Q: The target is the molybdopterin synthase sulfur carrier subunit from Euryarchaeota: MSVKIRFFARFRELLGTDVLATPAPGMTLSGLVKDVAGENKEGYDAIFDEQGAFREFVILMRNTKRVDTADAEKILVTDGDEVAVFPPVAGG

The starting binder is a nanobody: QLQLVESGGGLVQAGGSMRLSCAASRNIDDYSMGWHRQAPGKQRELVAKILPNVILYADSVKGRFTISRDNTKNTVYLQMNSLKVEDTAVYYCAASLPLSYGPYWGQGTQVTVSS

The predicted pose of the binder on its target:
């Protein structure tokens, strides 16, 4: 199974360029982003709050379609998925 | 205190293969292990990493490079096939724990791919 992950803007600066992931069976969309972001504490903290939920206004895309971050824990990744993570568009 | 020592680098012709090894000074079962590289004048970049539930590859090396680990030997490998001149760099082993302070790094091993 191969899934492409892209981080944009500030998240790209923290977490790096496009990567190809080979997740374990049963990986959820939120689980995948957590595992990849967890390799850089600053990057993880920019995306997730202290409870491990996506921060408000983080934009999560799957296969060019926006996903409600509240649903990301219930969505299993599939072979060929492209996942994109964007910071809020409004300045802070 | 974790120490990492890379080996296996050297000179290789384009199209060739090379296997890098990274020996850890203690048990690495709980660590995410990976390889990064730095070409002259460029920033260090991820090549491959084994996380607990996912393996990552840079897009530029997918299908050509394979990362693996042997926890009984506390060793991580990078098998590099179909090498290109663009793969020329110093390759660094890295070990990290999720959501903790930055990774431990090895000293690096030079890989030079000649045309």
């Amino acid at each position: 199974m191969s899934v492409k992950i892209r981080f944009f803007a500030r998240f790209r600066e923290l977490l790096g360029t496009d990567v190809l992931a080979t997740p374990a069976p049963g990986m959820t969309l939120s689980g995948l982003v957590k595992d990849v972001a967890g390799e850089n504490k600053e990057g993880y903290d920019a995306i997730f709050d202290e409870q491990g939920a996506f921060r408000e206004f983080v934009i999560l895309m799957r296969n060019t379609k926006r996903v409600d971050t509240a649903d990301a824990e219930k969505i299993l990744v599939t072979d060929g998925d492209e996942v994109a993570v964007f910071p809020p568009v409004a300045g802070g | 205190q974790l120490q990492l020592v890379e080996s296996g680098g050297g000179l290789v012709q384009a199209g060739g293969s090379m296997r890098l090894s990274c020996a850890a000074s203690r048990n690495i079962d709980d660590y995410s292990m990976g390889w990064h590289r730095q070409a002259p004048g460029k920033q260090r970049e991820l090549v491959a990493k084994i996380l607990p539930n996912v393996i990552l590859y840079a897009d530029s090396v997918k299908g050509r490079f394979t990362i693996s680990r042997d926890n009984t030997k506390n060793t991580v490998y990078l098998q590099m096939n179909s090498l290109k001149v663009e793969d020329t760099a110093v390759y660094y082993c890295a070990a990290s724990l999720p959501l903790s302070y930055g990774p431990y790094w090895g000293q690096g091993t030079q890989v030079t791919v000649s045309s």

Where do they meet?

A: The binder's CDR2 pairs backbone to backbone with target Leu20, Thr22 and Ala24, along a strand and the adjoining loop. On the target's neighbouring helical surface, Asp35 touches binder Leu51 and Val54, Glu39 engages binder Ser32, Lys49 and Ser96, and Gly38 and Tyr44 meet binder Leu99. Numbering is sequential along each chain, with no antibody scheme. Every structure and binding effect here is computed rather than measured.

Q: What is the predicted consequence of changing binder Leu56 to Phe?

A: Decline, and a large one. Leu56, in CDR2, rests against target Ala21, whereas the Phe variant has no reliable placement. The aromatic ring may be too bulky here.

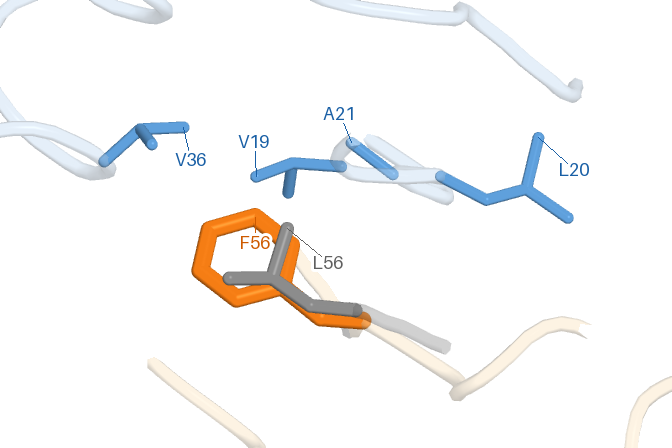
Leu56 to Phe, with the old side chain gray, the new one orange, and target Val19, Leu20, Ala21 and Val36 blue. In every panel, a dashed line is a polar contact in that particular model; the text goes by what most predictions agree on, which may be fewer bonds.

Q: Is the Leu99 to Glu variant predicted to bind less well than the starting design?

A: Yes, less well. Leu99, in CDR3, lies against target Gly38 and Tyr44 and makes a backbone hydrogen bond with Gly38. Glu holds no lasting contact, suggesting that a charge suits this patch poorly. Binder Ser32 and Ser96 also lose their bonds to target Glu39, and binder Asp59 approaches the like charge of target Asp18.

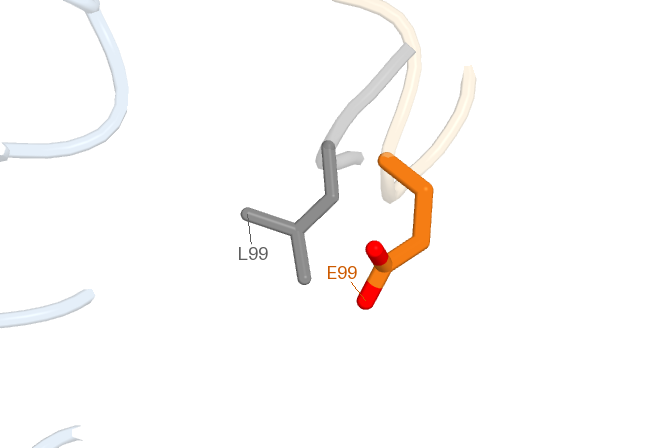
Leu99 to Glu, with the old binder laid onto the new pose.

Q: Is predicted binding increased, decreased or unchanged by Leu51 to Tyr?

A: Greatly decreased. Leu51, in CDR2, fits against target Asp35 and Glu39. Tyr yields no trustworthy complex, perhaps because its ring crowds the helix.

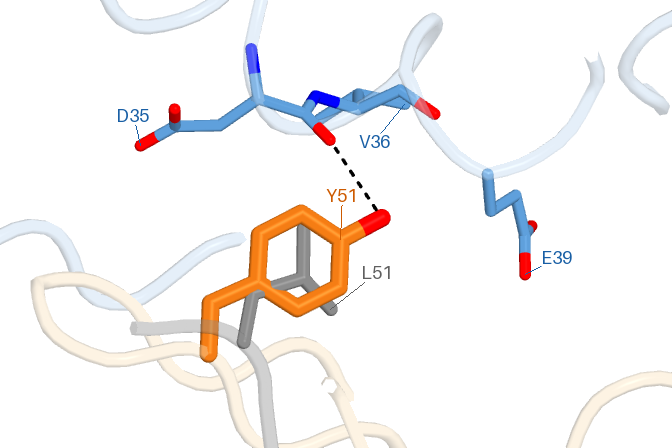
Leu51 to Tyr beside target Asp35, Val36 and Glu39.

Q: What word describes the predicted effect of Val54 to Ser?

A: Improvement. Val54, in CDR2, touches target Ala21, Pro23, Leu32 and Asp35. Ser trades that packing for side-chain and backbone hydrogen bonds to Asp35. Binder Asn53 gains a backbone bond to Asp35 too, and binder Leu51 reaches target Val36. A small hydroxyl probably suits the carboxylate better than a branched hydrocarbon does. This becomes the working design.

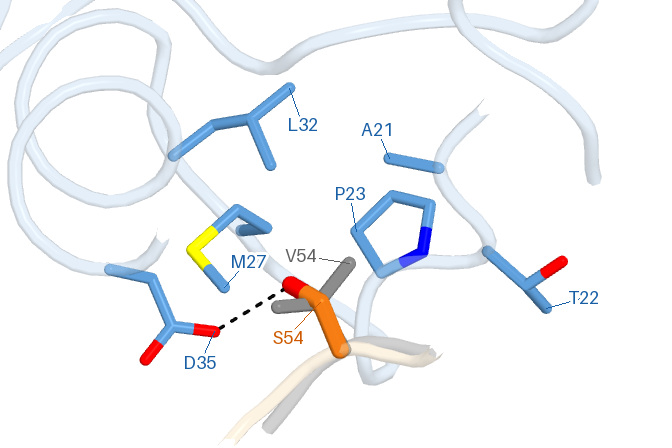
Val54 to Ser among target Ala21, Pro23, Leu32 and Asp35.

Q: Is Leu56 to Lys expected to bind less well than that working design?

A: Yes, far less well. Leu56 now lies against target Val19 and Ala21, and Lys leaves no dependable pose. These nonpolar neighbours presumably offer nothing to offset burying a charge.

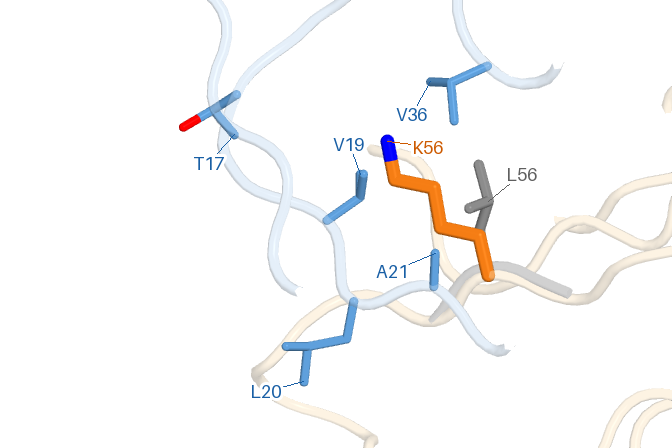
Leu56 to Lys, laid onto the earlier design's pose, near target Val19, Ala21 and Val36.

Q: How would you classify predicted binding after Ile55 to Gln?

A: Decreased. Both residues make the same CDR2 backbone hydrogen bond with target Thr22, and binder Ser54 gains contact with target Pro23, so the contacts do not explain the loss. Possibly the beta-branched Ile better supports an extended strand.

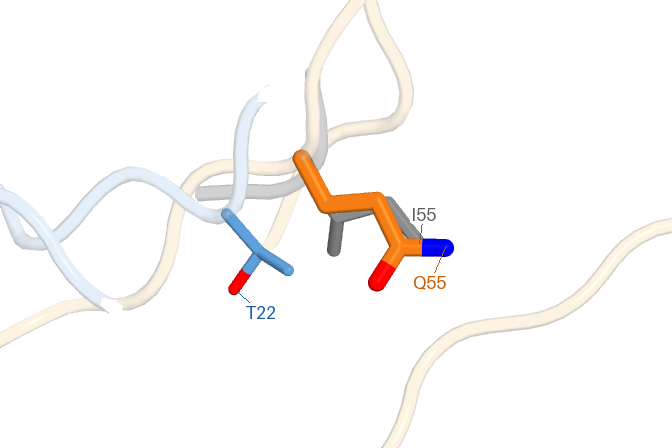
Ile55 to Gln beside target Thr22.

Q: What is predicted for Asn53 to Gly?

A: Decline. This CDR2 position keeps its backbone hydrogen bonds to target Ala24 and Asp35, so no lost contact accounts for it. Glycine's flexibility may make the loop costlier to hold in shape.

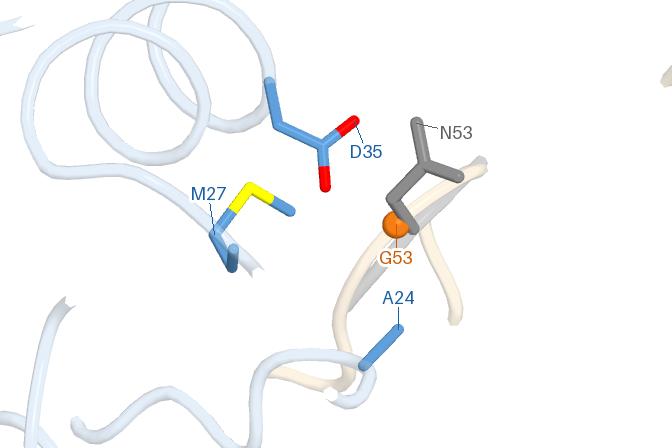
Asn53 to Gly near target Ala24, Met27 and Asp35.

Q: Does Ser100 to Ala weaken predicted binding?

A: No, it stays about the same. Ser100, in CDR3, only grazes target Lys41, and Ala has no persistent contact, so the hydroxyl seems to contribute little. The working design keeps Ser.

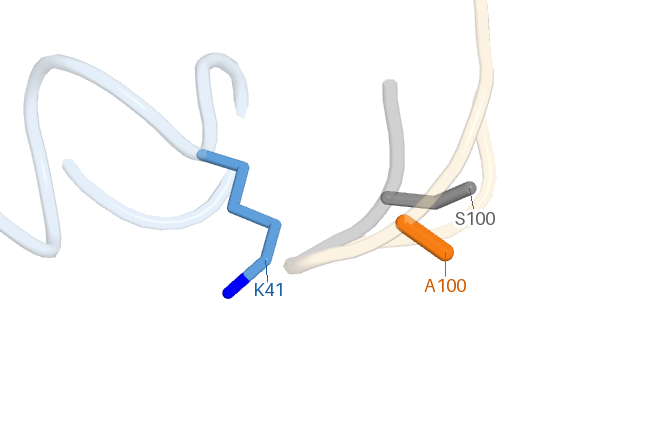
Ser100 to Ala near target Lys41.

Q: With Ser54 in place, does Leu51 to Tyr leave predicted binding increased, decreased or unchanged?

A: Decreased, again sharply. Leu51 here contacts target Asp35, Val36 and Glu39, while the Tyr variant cannot be placed with confidence. The substitution at position 54 apparently makes no room for a ring.

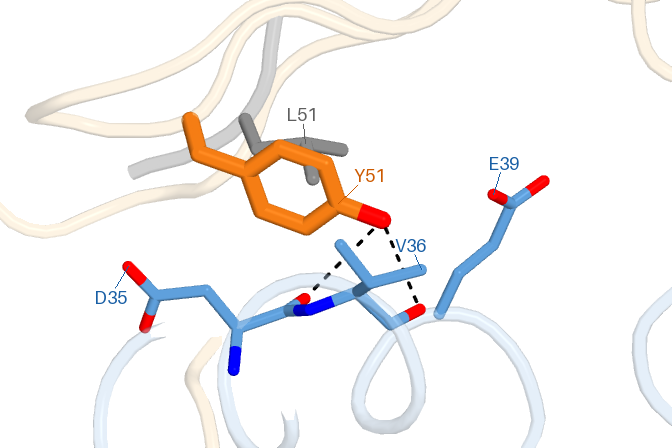
Leu51 to Tyr alongside target Asp35, Val36 and Glu39.

Q: What is the prediction for Leu99 to Phe?

A: Decline. Phe preserves the backbone bond with target Gly38 and the packing against Gly38 and Tyr44. The contacts leave the loss unexplained, though a flat ring may fit less snugly than Leu.

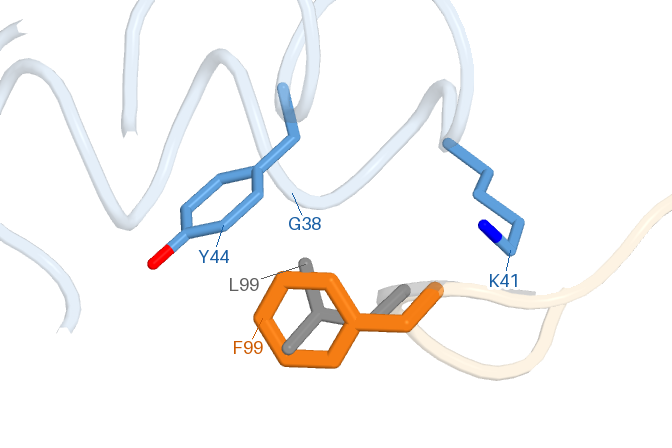
Leu99 to Phe near target Gly38, Lys41 and Tyr44.

Q: Is the Asn53 to His variant predicted to bind less well?

A: No, it is predicted to bind better. His retains the backbone bonds to target Ala24 and Asp35 and adds packing against target Met27 and Asp35. Since Gly, Asn and His all make those bonds, the side chain probably makes the difference, with the imidazole offering more surface. His53 joins Ser54 in the working design.

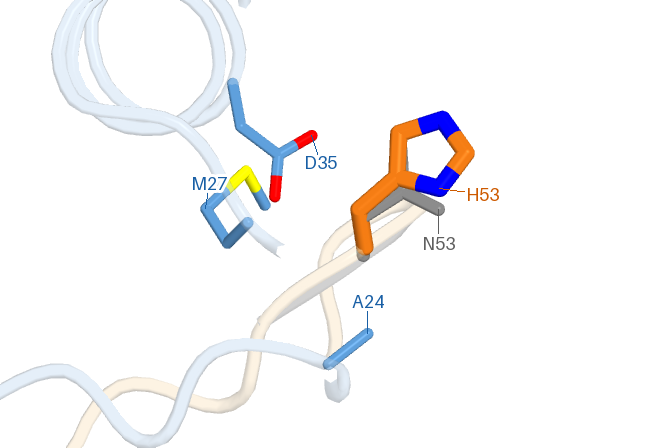
Asn53 to His beside target Ala24, Met27 and Asp35.

Q: How does Leu56 to Ile classify for modelled binding?

A: Decreased. Both isomers touch target Val19 and Ala21, and binder Ser54 picks up target Pro23. The contacts show no clear cause, although branching nearer the backbone could alter the fit in this design.

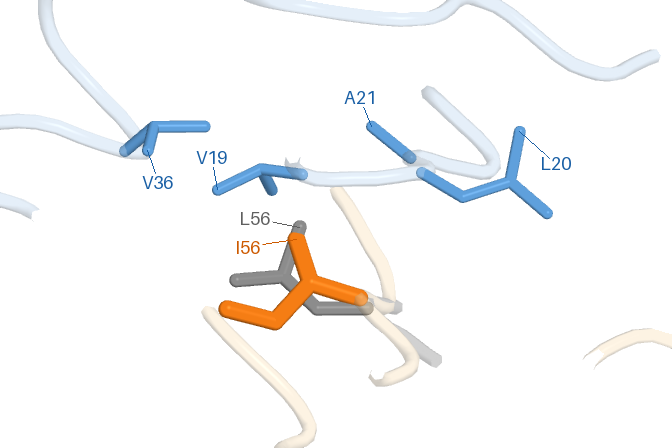
Leu56 to Ile near target Val19, Ala21 and Val36.

Q: Can you sum up the predicted consequence of Ser32 to Arg?

A: Decline, a steep one. Ser32, in CDR1, hydrogen-bonds to target Glu39. Arg instead forms a salt bridge with target Asp35, bonds to its backbone, and leans on Gly38 and Glu39. However, Glu39 loses its hydrogen bonds from both binder position 32 and Ser96. Disturbing that network seems to cost more than the new contacts repay.

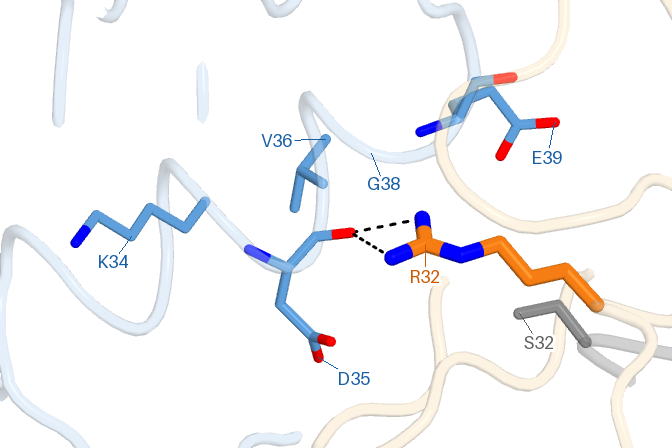
Ser32 to Arg beside target Asp35, Gly38 and Glu39.

Q: Is Ser54 to Trp expected to bind less well than the working design?

A: Yes, much less well. Ser54 hydrogen-bonds to target Asp35, whereas Trp gives no credible bound arrangement. An indole is probably too large for a space that accommodates Ser or Val.

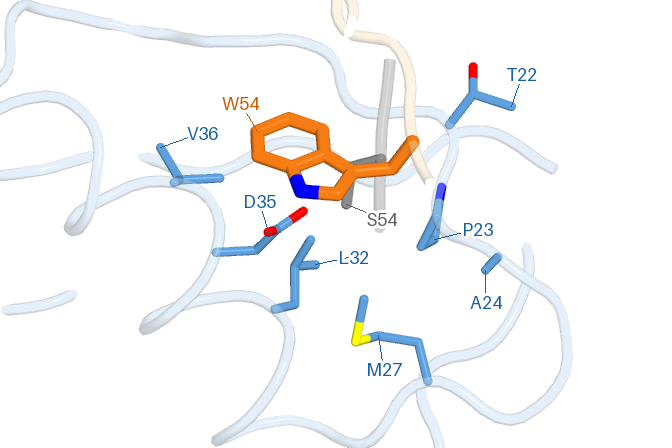
Ser54 to Trp, laid onto the earlier design's pose, among target Pro23, Met27, Leu32 and Asp35.

Q: Is predicted binding increased, decreased or unchanged with Tyr57 to Gln?

A: Increased. This CDR2 position keeps its backbone hydrogen bond with target Leu20, while binder His53 loses contact with target Met27. Neither explains the gain. Gln57 is carried into the working design.

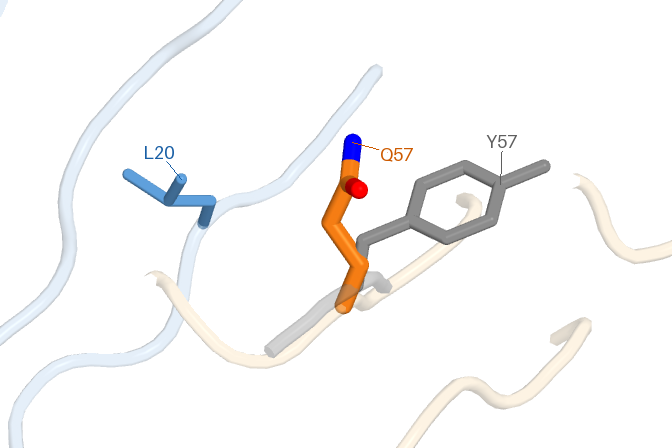
Tyr57 to Gln beside target Leu20.

Q: Which word fits the prediction for Ser54 to Asp?

A: Decline, by a wide margin. Ser can donate a side-chain hydrogen bond to target Asp35, while Asp would set one negative charge beside another. No reliable pose emerges, plausibly because of that repulsion.

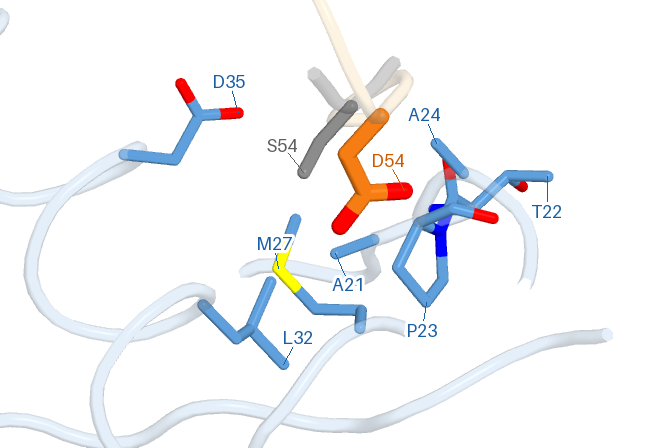
Ser54 to Asp, laid onto the earlier design's pose, near target Pro23, Leu32 and Asp35.

Q: With Gln57 present, is Leu56 to Ile predicted to bind less well?

A: No, about as well. Leu56 now contacts target Ala21 and Val36, while Ile contacts Val19 and Ala21, and binder Ser54 again gains target Pro23. The cost of this substitution seems to depend on its surroundings. Leu stays.

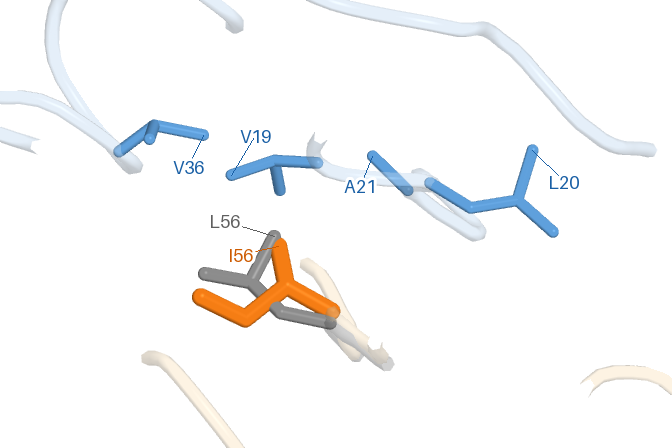
Leu56 to Ile alongside target Val19, Ala21 and Val36.

Q: How would you classify expected binding after Leu99 to Ile?

A: Decreased. Ile keeps the backbone bond with target Gly38 and still touches Gly38 and Tyr44, so the contacts give no reason. Together with the Phe variant, this suggests that shape matters as well as hydrophobicity.

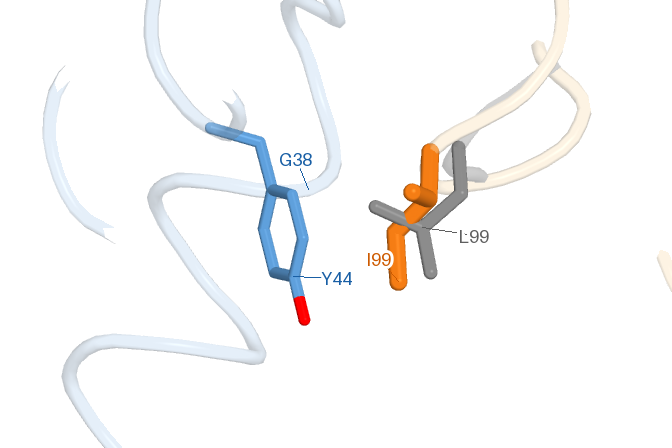
Leu99 to Ile beside target Gly38 and Tyr44.

Q: Which design comes out best overall?

A: The one combining Val54 to Ser, Asn53 to His and Tyr57 to Gln. It has a confidently modelled interface and is predicted to bind far better than the start. Its sequence is: QLQLVESGGGLVQAGGSMRLSCAASRNIDDYSMGWHRQAPGKQRELVAKILPHSILQADSVKGRFTISRDNTKNTVYLQMNSLKVEDTAVYYCAASLPLSYGPYWGQGTQVTVSS

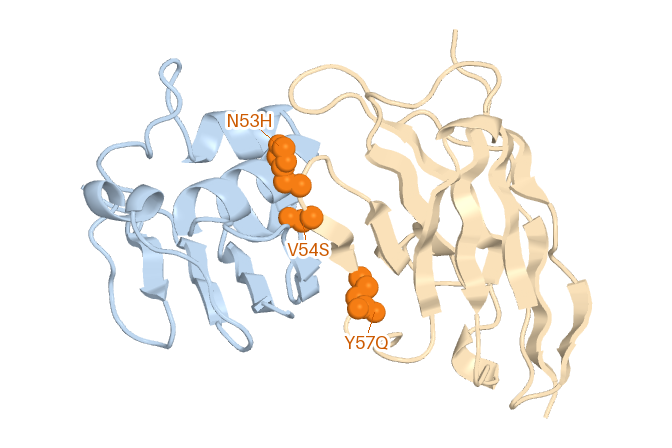
The final complex, with the target pale blue, the binder pale orange and the side chains that differ from the start as orange spheres.

Q: What does this target want from a binder?

A: The predictions favor a CDR2 whose backbone at positions 53, 55 and 57 pairs with target Ala24, Thr22 and Leu20, with His, Ile and Gln the best side chains tried there. They favor a small hydrogen-bond donor, Ser54, facing target Asp35, and an intact set of Ser32, Lys49 and Ser96 around target Glu39. For packing they favor Leu at binder positions 51, 56 and 99, although Ile56 does about as well alongside Gln57.

They disfavor the aromatic residues tried at binder positions 51, 54, 56 and 99, and the charges of Arg32, Asp54, Lys56 and Glu99. Gly53, Gln55 and Ile99 also fare worse despite keeping their contacts, so preserving contacts alone does not preserve predicted binding.